Designing a nanobody against the phosphatase SixA

The binder, a nanobody, covers a patch of helices and adjoining loops on SixA, a phosphohistidine phosphatase from Sedimenticola. This surface mixes charged side chains with nonpolar ones. All structures and binding effects here are model predictions, not experimental findings.

Target: MKIIFIRHAIAEDRTTFAKSGKSDALRPLSEKGIKRMEQSRQGLQRVEPVADYIISSELMRAIQTADLISEVYPEAERKAISQLNPGSNPAKLNKRLAELPPDSTILLIGHEPDLSELISWYTNGSHFNFLQLKRGAACLLEFKGSPEPASAEMIWLLPPRQLRSLGQKK

Starting binder: EVQLVESGGGLVQPGGSLRLSCAASDYTKRINATGWYRQAPGKGREFVAAIFKSGSIIYADSVKGRFTISRDNSKNTVYLQMNSLRAEDTAVYYCAAYRFRRRPKDYWGQGTQVTVSS

The predicted pose of the binder on its target:
């Protein structure tokens, strides 16, 4: 199984959005975040041409990010799940992922620090974060079969600038 | 276009219960989340609870354990069951619905008054 961990794109400023009185779960992508993700998704598609599933948290900024990415993967099945919401239990997410075909390529759109904690858990079994994902960054982990803790190989980590640069190439 | 109509507000004693309803006109299938907000006199609007299209629920800390949000898709209606009501729950309660598209769209009801008084 291949899993690409993607942090949602740049959202509106948290302090400014809080003045609306709306739940933070409804904080949208900024115009800058949308524009940069449109560039990054092109680079992502070039390094990983095929995706079987595109799965996001239920928060507006993650859904918007996943919907933008889905436009360059029209064959991928699109879902939103609570197990990618901030503060979710990694074991519950793994149970959901283990139900998918073990040869699947899966894009997961979520939040920091949860994604960095998942990456650590899948690579070495620890919750100690050894990296931080920038908004719009992507990290590919590869498993020999269904995902298990301490069983993944990290194949690449691409910051958002490098993803955008790859999308701009011929 | 989505139109939202709240009902079920009223006067209740402390410790009492009310059930608010939010009926949607035509487009609940296109709504990513429906929620409740409240505004007390002279205060800003405060988030109360929301239910996602998936059925996942979030609550404000101030109402956790006392309020329950639910949905009946066959009636295009979202409910807020309010138990153990307190004076500080007195407010106009608004229903809101959200579409999580590229340019997000929100729809608001007119509000229903809840007054908790002895």
């Amino acid at each position: 199984m291949k899993i690409i961990f993607i942090r949602h794109a740049i959202a509106e400023d948290r302090t400014t959005f809080a003045k609306s009185g709306k739940s933070d779960a409804l904080r949208p992508l900024s115009e800058k975040g949308i524009k940069r993700m449109e560039q990054s998704r092109q680079g992502l598609q070039r390094v990983e041409p095929v995706a079987d599933y595109i799965i996001s948290s239920e928060l507006m900024r993650a859904i918007q990010t996943a919907d933008l990415i889905s436009e360059v993967y029209p064959e991928a099945e699109r879902k939103a799940i609570s197990q990618l919401n901030p503060g979710s239990n990694p074991a519950k997410l793994n149970k959901r992922l283990a139900e998918l075909p073990p040869d699947s390529t899966i894009l997961l759109i979520g939040h920091e620090p949860d994604l960095s904690e998942l990456i650590s858990w899948y690579t070495n079994g620890s919750h100690f974060n050894f990296l931080q994902l920038k908004r719009g960054a992507a990290c590919l982990l590869e498993f020999k079969g269904s995902p298990e803790p301490a069983s993944a190989e990290m194949i690449w980590l691409l910051p958002p600038r490098q993803l955008r640069s790859l999308g701009q190439k011929k | 276009e989505v139109q939202l109509v709240e009902s079920g507000g009223g006067l209740v004693q402390p410790g009492g219960s009310l059930r608010l309803s939010c009926a949607a006109s035509d487009y609940t299938k296109r709504i990513n989340a429906t929620g409740w907000y409240r505004q007390a006199p002279g205060k800003g609007r405060e988030f109360v609870a929301a239910i996602f299209k998936s059925g996942s629920i979030i609550y404000a800390d101030s109402v956790k354990g006392r309020f329950t949000i639910s949905r009946d898709n066959s009636k295009n209606t979202v409910y807020l069951q309010m138990n153990s009501l307190r004076a500080e729950d007195t407010a106009v309660y608004y229903c809101a619905a959200y579409r999580f598209r590229r340019r997000p769209k929100d729809y608001w009801g007119q509000g229903t008054q809840v007054t908790v008084s002895s």

Numbering runs sequentially along each chain, without an antibody scheme. At the start, the binder's framework meets target K22 and S23, its CDR2 loop surrounds target E58, and its CDR3 loop reaches across target L26, M60 and I63. All mutations are in the binder. Each mutant is built on and compared with the reference, the best design so far.

Could S56N weaken the predicted interaction with the target?

Result: Yes, it likely weakens it greatly. Binder S56, in CDR2, hydrogen bonds to target E58. Asparagine can also donate such a bond, but the mutant has no reliable placement on the target, suggesting that the larger amide fits poorly here.

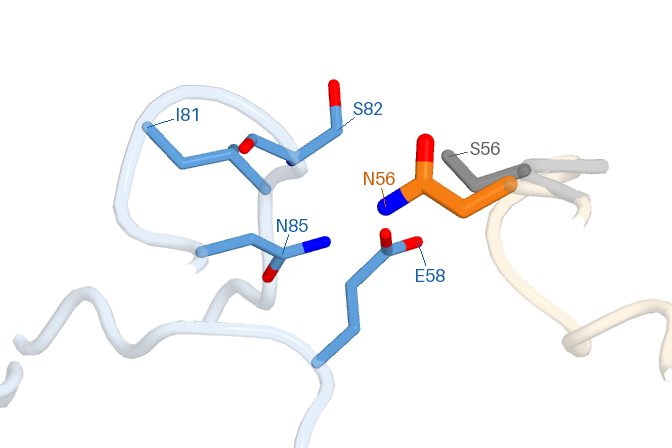
S56N overlaid on the reference pose near target E58, S82 and N85, with the old side chain gray, the new one orange and target residues blue. In every panel, a dashed line is a polar contact in that particular model; the text follows the consensus of the predictions, so the two can differ.

What is the predicted verdict on Y98F: tighter, looser or the same binding?

Result: Tighter. In CDR3, Y98 lies against target K22 and L26, whereas F98 keeps only L26. Removing the hydroxyl may suit this nonpolar neighbor by sparing the cost of burying a polar group. Y98F enters the reference.

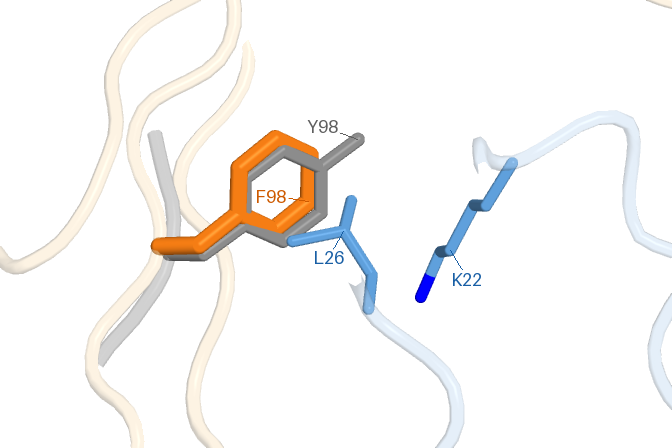
Y98F with target K22 and L26.

Is the R30N+F52Y mutant predicted to bind more tightly than the reference?

Result: No; it should be far weaker. R30, in CDR1, has no lasting target contact, while F52, in CDR2, rests against target E58. The mutant's position is uncertain. An added hydroxyl could crowd E58, but the two mutations cannot be judged separately.

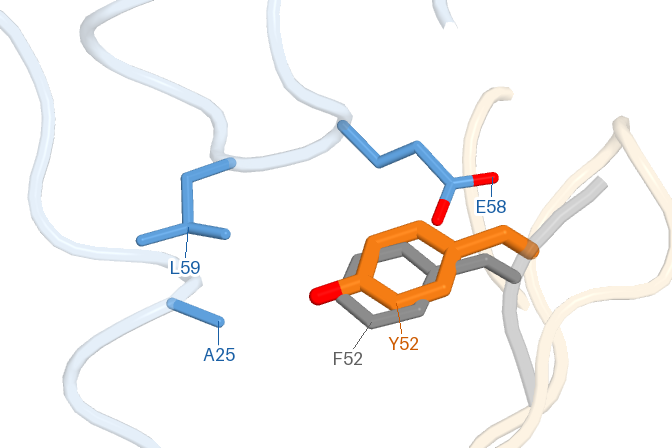
F52Y with target A25, E58 and L59.

Assume S54L is introduced. Is binding predicted to drop?

Result: Yes, sharply. Binder S54, in CDR2, hydrogen bonds to target E58. Leucine removes the hydroxyl and puts nonpolar bulk beside a charge, which may be why no convincing complex emerges.

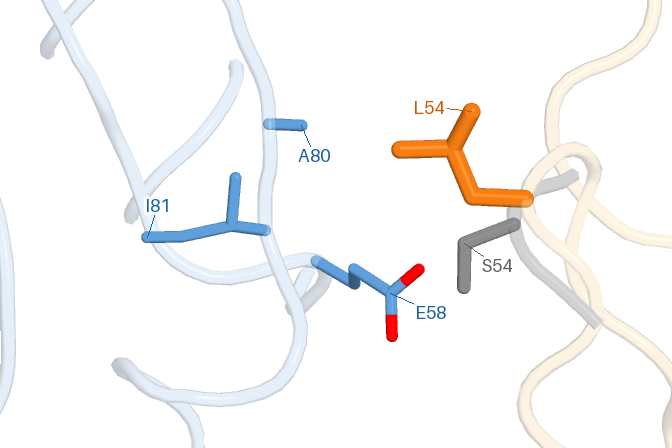
S54L with target E58, A80 and I81.

Could K53R weaken binding in the model?

Result: Unlikely; it should strengthen it. Neither lysine nor arginine at this CDR2 position holds a steady contact with the target, so the contacts do not explain the gain. K53R is carried forward.

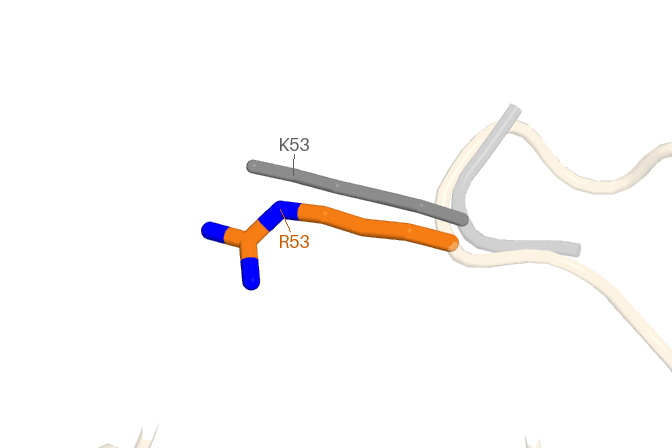
K53R, with no target residue near enough to be drawn.

For F52Y+I58K+F100Y, is the expected binding tighter, looser or the same?

Result: Much looser, and the mutant's placement is unresolved. In the reference, F52 meets target E58, binder I58 in CDR2 grazes target S23 and A25, and F100 in CDR3 covers target L26, L59, M60 and I63. Each mutation adds polarity, plausibly costly on that last, nonpolar patch, though F52Y also appeared in an earlier large loss.

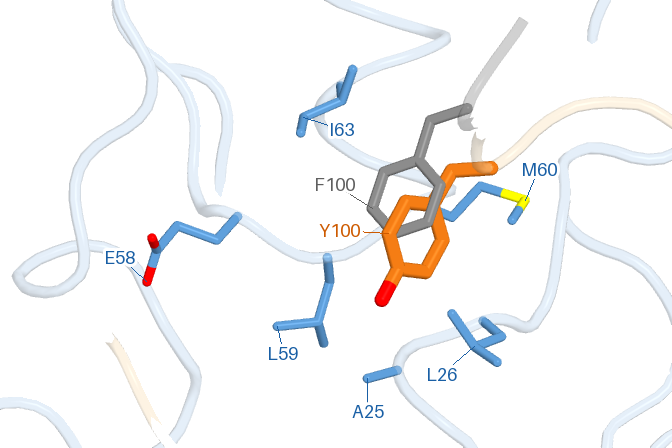
F100Y overlaid on the reference pose near target L26, L59, M60 and I63.

Does F100L+R101G+D106E, all in CDR3, give tighter predicted binding than the reference?

Result: Yes, it should bind more tightly. L100 retains target L26, M60 and I63 but releases L59. G101 only brushes the target helix, losing R101's backbone hydrogen bond to Q64. The longer E106 preserves the salt bridge to target K22.

Elsewhere, binder Y37 gains a hydrogen bond to the backbone of target S23, while binder S56 loses its bond to E58 and binder R102 its salt bridge to target E38. A smaller side chain and a flexible glycine may let the loop settle differently, but no single mutation can take the credit. All three join the reference.

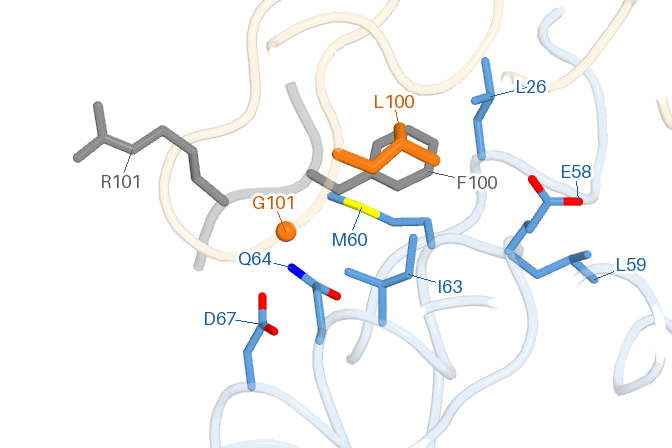
F100L+R101G with target L26, M60, I63, Q64 and D67.

Suppose S54G+L100F is introduced. Is binding predicted to fall?

Result: Yes, it is predicted to fall. S54 bonds to target E58 through both backbone and side chain, whereas G54 hardly reaches it. F100 covers the same target residues as L100. Binder S56 and G101 pick up hydrogen bonds and F52 reaches target A25, but Y37 loses its bond to S23. The missing serine is a plausible cause, although it is not isolated.

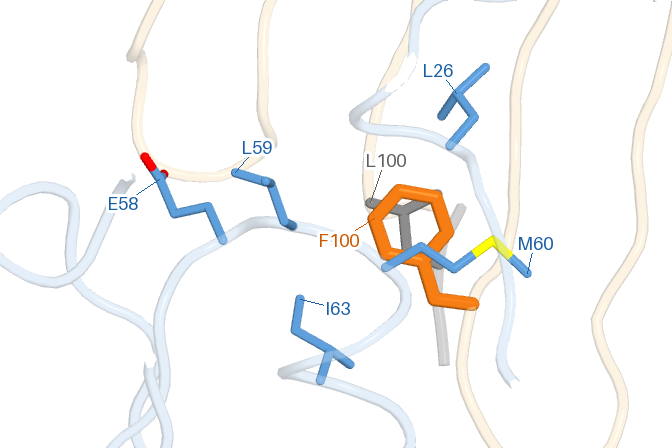
L100F with target L26, M60 and I63.

Could F52W weaken the modelled interaction?

Result: Yes, it likely does. Tryptophan keeps the contact with target E58, adds A25 and hydrogen bonds to the E58 backbone. Binder S56 regains its bond to E58, but S54 loses its backbone bond. The larger ring may displace CDR2 enough to outweigh the added contacts.

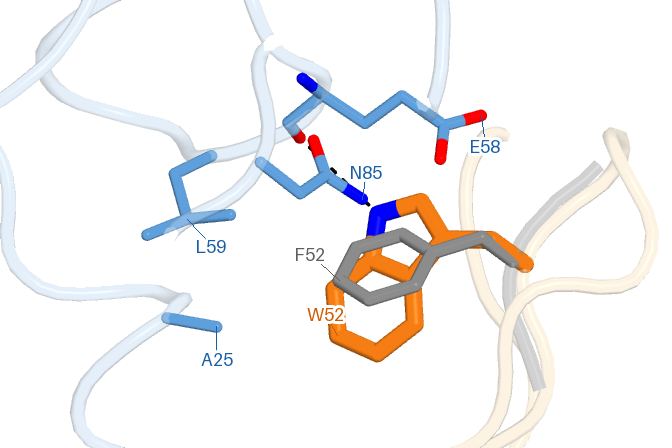
F52W with target A25, E58 and L59.

What verdict is predicted for F52L+G101A+P104K: tighter, looser or the same?

Result: Far looser, with no dependable binding arrangement. The mutations remove the ring against target E58, add a methyl group near target I63 and Q64, and replace the rigid CDR3 proline on target M60 with a flexible, charged residue. Any of these could be responsible.

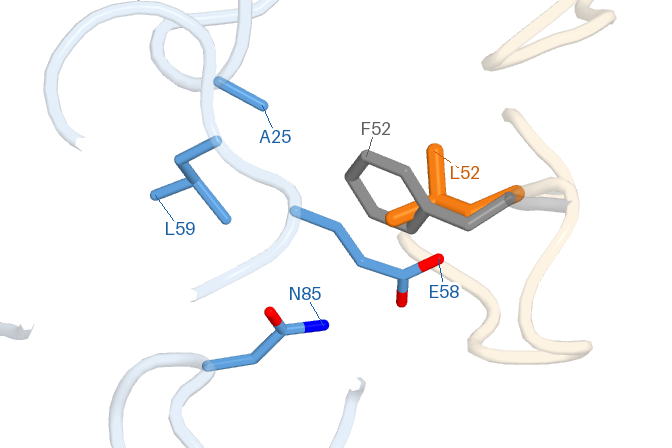
F52L overlaid on the reference pose near target A25, E58 and L59.

Should the F52Q+L100K mutant be expected to bind more tightly than the reference?

Result: No; predicted binding is much weaker, and the model cannot place the binder with confidence. Glutamine replaces the flat ring against target E58, and lysine brings a charge to target L26, M60 and I63. Both sacrifice nonpolar packing, a likely reason for the loss, though their shares are unknown.

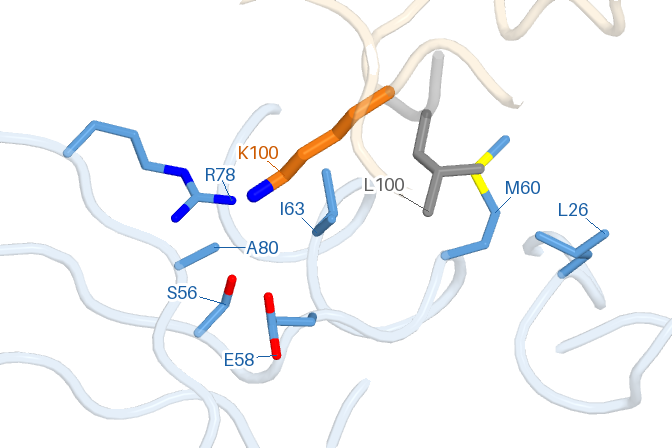
L100K overlaid on the reference pose near target L26, E58, M60 and I63.

If A33L+S56A is introduced, is binding predicted to drop?

Result: No, it is predicted to rise. A33, in CDR1, has no steady target contact, but L33 reaches target L26, which binder L100 now releases. A56 skims target E58, S82 and N85 just as S56 does in the reference, where its hydrogen bond is already gone. The new leucine packing may help, but the gain belongs to the pair, and both are kept.

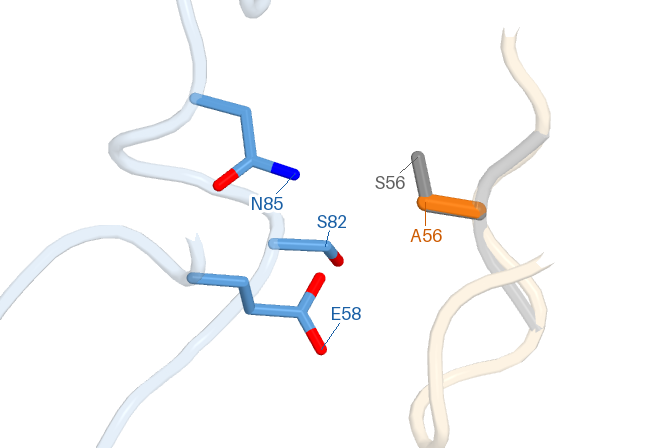
S56A with target E58, S82 and N85.

Could S54H weaken predicted binding?

Result: Yes, probably severely. Binder S54 makes two hydrogen bonds to target E58, and with histidine the complex has no well-defined geometry. Histidine can donate hydrogen bonds, so this loss, alongside that with leucine, suggests the position has little room.

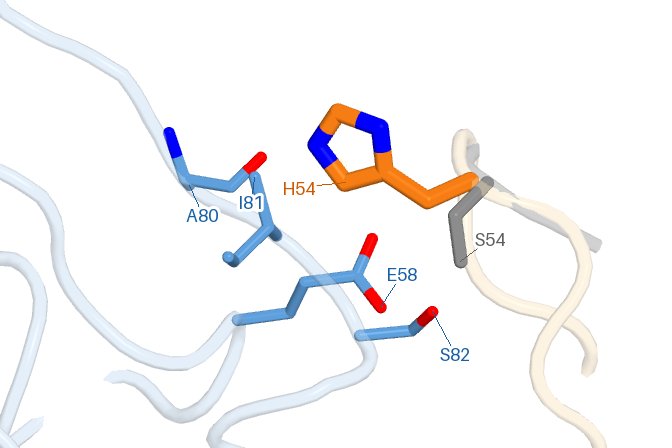
S54H overlaid on the reference pose near target E58, A80, I81 and S82.

Is the computed verdict on L33M tighter, looser or the same?

Result: About the same. Methionine, also nonpolar, lies against target L26 as leucine does. Binder Y37 loses its bond to the backbone of target S23 at no evident cost. The reference keeps L33.

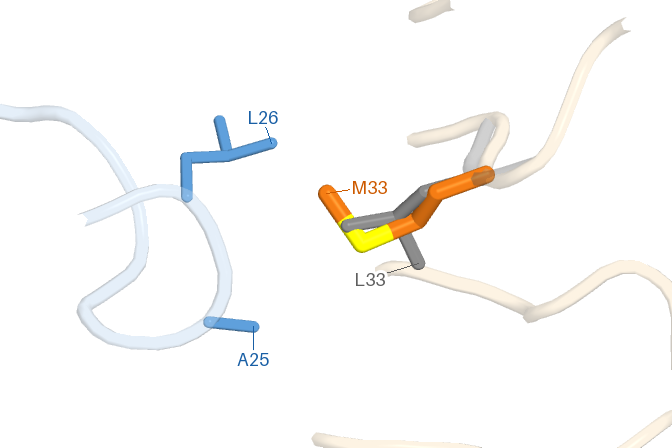
L33M with target A25 and L26.

Is F98M+L100N+R102K predicted to bind more tightly than the reference?

Result: No; binding should be far weaker. M98 keeps target L26 and adds M60, K102 preserves the salt bridge that R102 now makes with target E71, and binder N32 gains a hydrogen bond to the backbone of target E58. However, the polar N100 scarcely meets target M60 and I63, where leucine packs. That is the likeliest cause, though it is not tested alone.

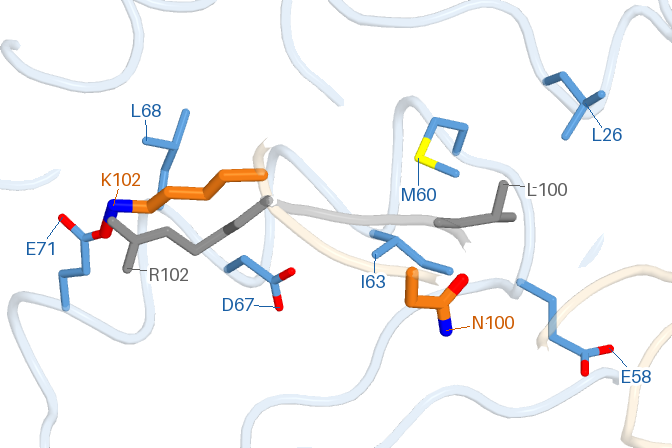
L100N+R102K with target M60, I63, D67 and E71.

Assume L33V is introduced. Is a drop in binding predicted?

Result: No, it is predicted to stay about level. The shorter valine only grazes target L26, but binder L100 regains contact with that residue, perhaps compensating. The reference is unchanged.

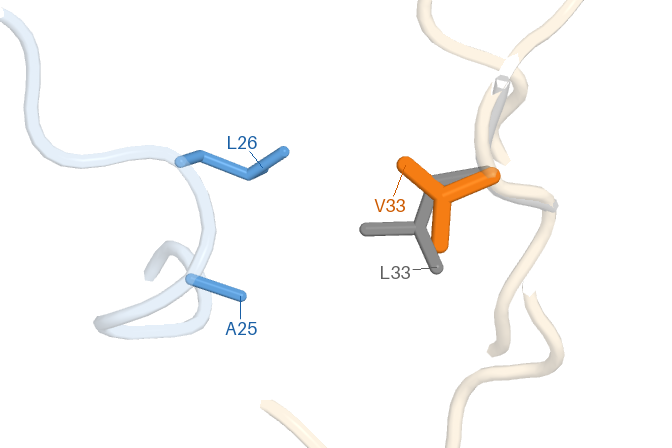
L33V with target A25 and L26.

The best design overall carries A33L+K53R+S56A+Y98F+F100L+R101G+D106E. It is predicted to bind far better than the starting binder, and its interface is modelled with confidence.

Final binder: EVQLVESGGGLVQPGGSLRLSCAASDYTKRINLTGWYRQAPGKGREFVAAIFRSGAIIYADSVKGRFTISRDNSKNTVYLQMNSLRAEDTAVYYCAAFRLGRRPKEYWGQGTQVTVSS

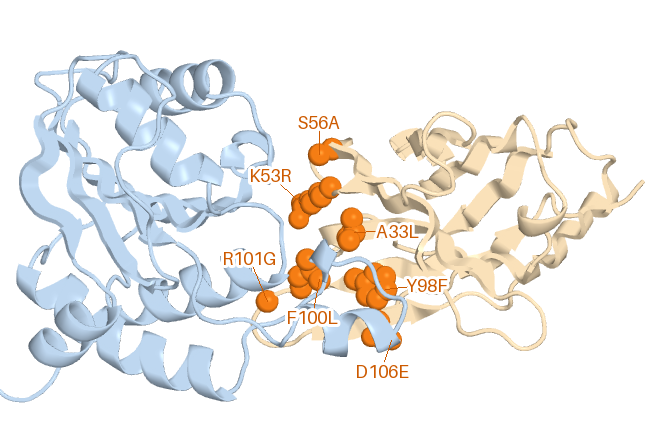
The whole final complex, with the target pale blue, the binder pale orange and side chains that differ from the start as orange spheres.

On this target, the predictions favor a close fit around E58, with serine at binder position 54 to hydrogen bond, phenylalanine at 52 to pack and a small residue at 56. They also favor nonpolar cover for target L26, M60 and I63, supplied by binder F98, L100, P104 and position 33, where leucine, methionine and valine fare alike. Flanking these, binder E106 and R102 pair with target K22 and E71, and framework Y37 and F47 hold the target loop from G21 to S23, although the individual worth of these contacts is untested. Arginine at 53 is favored for reasons the contacts do not reveal.

The predictions argue against bulky residues at 54, asparagine at 56 and tryptophan at 52. Other replacements for F52, and polar or charged residues at 100, also appear best avoided, though that evidence comes only from combined mutations.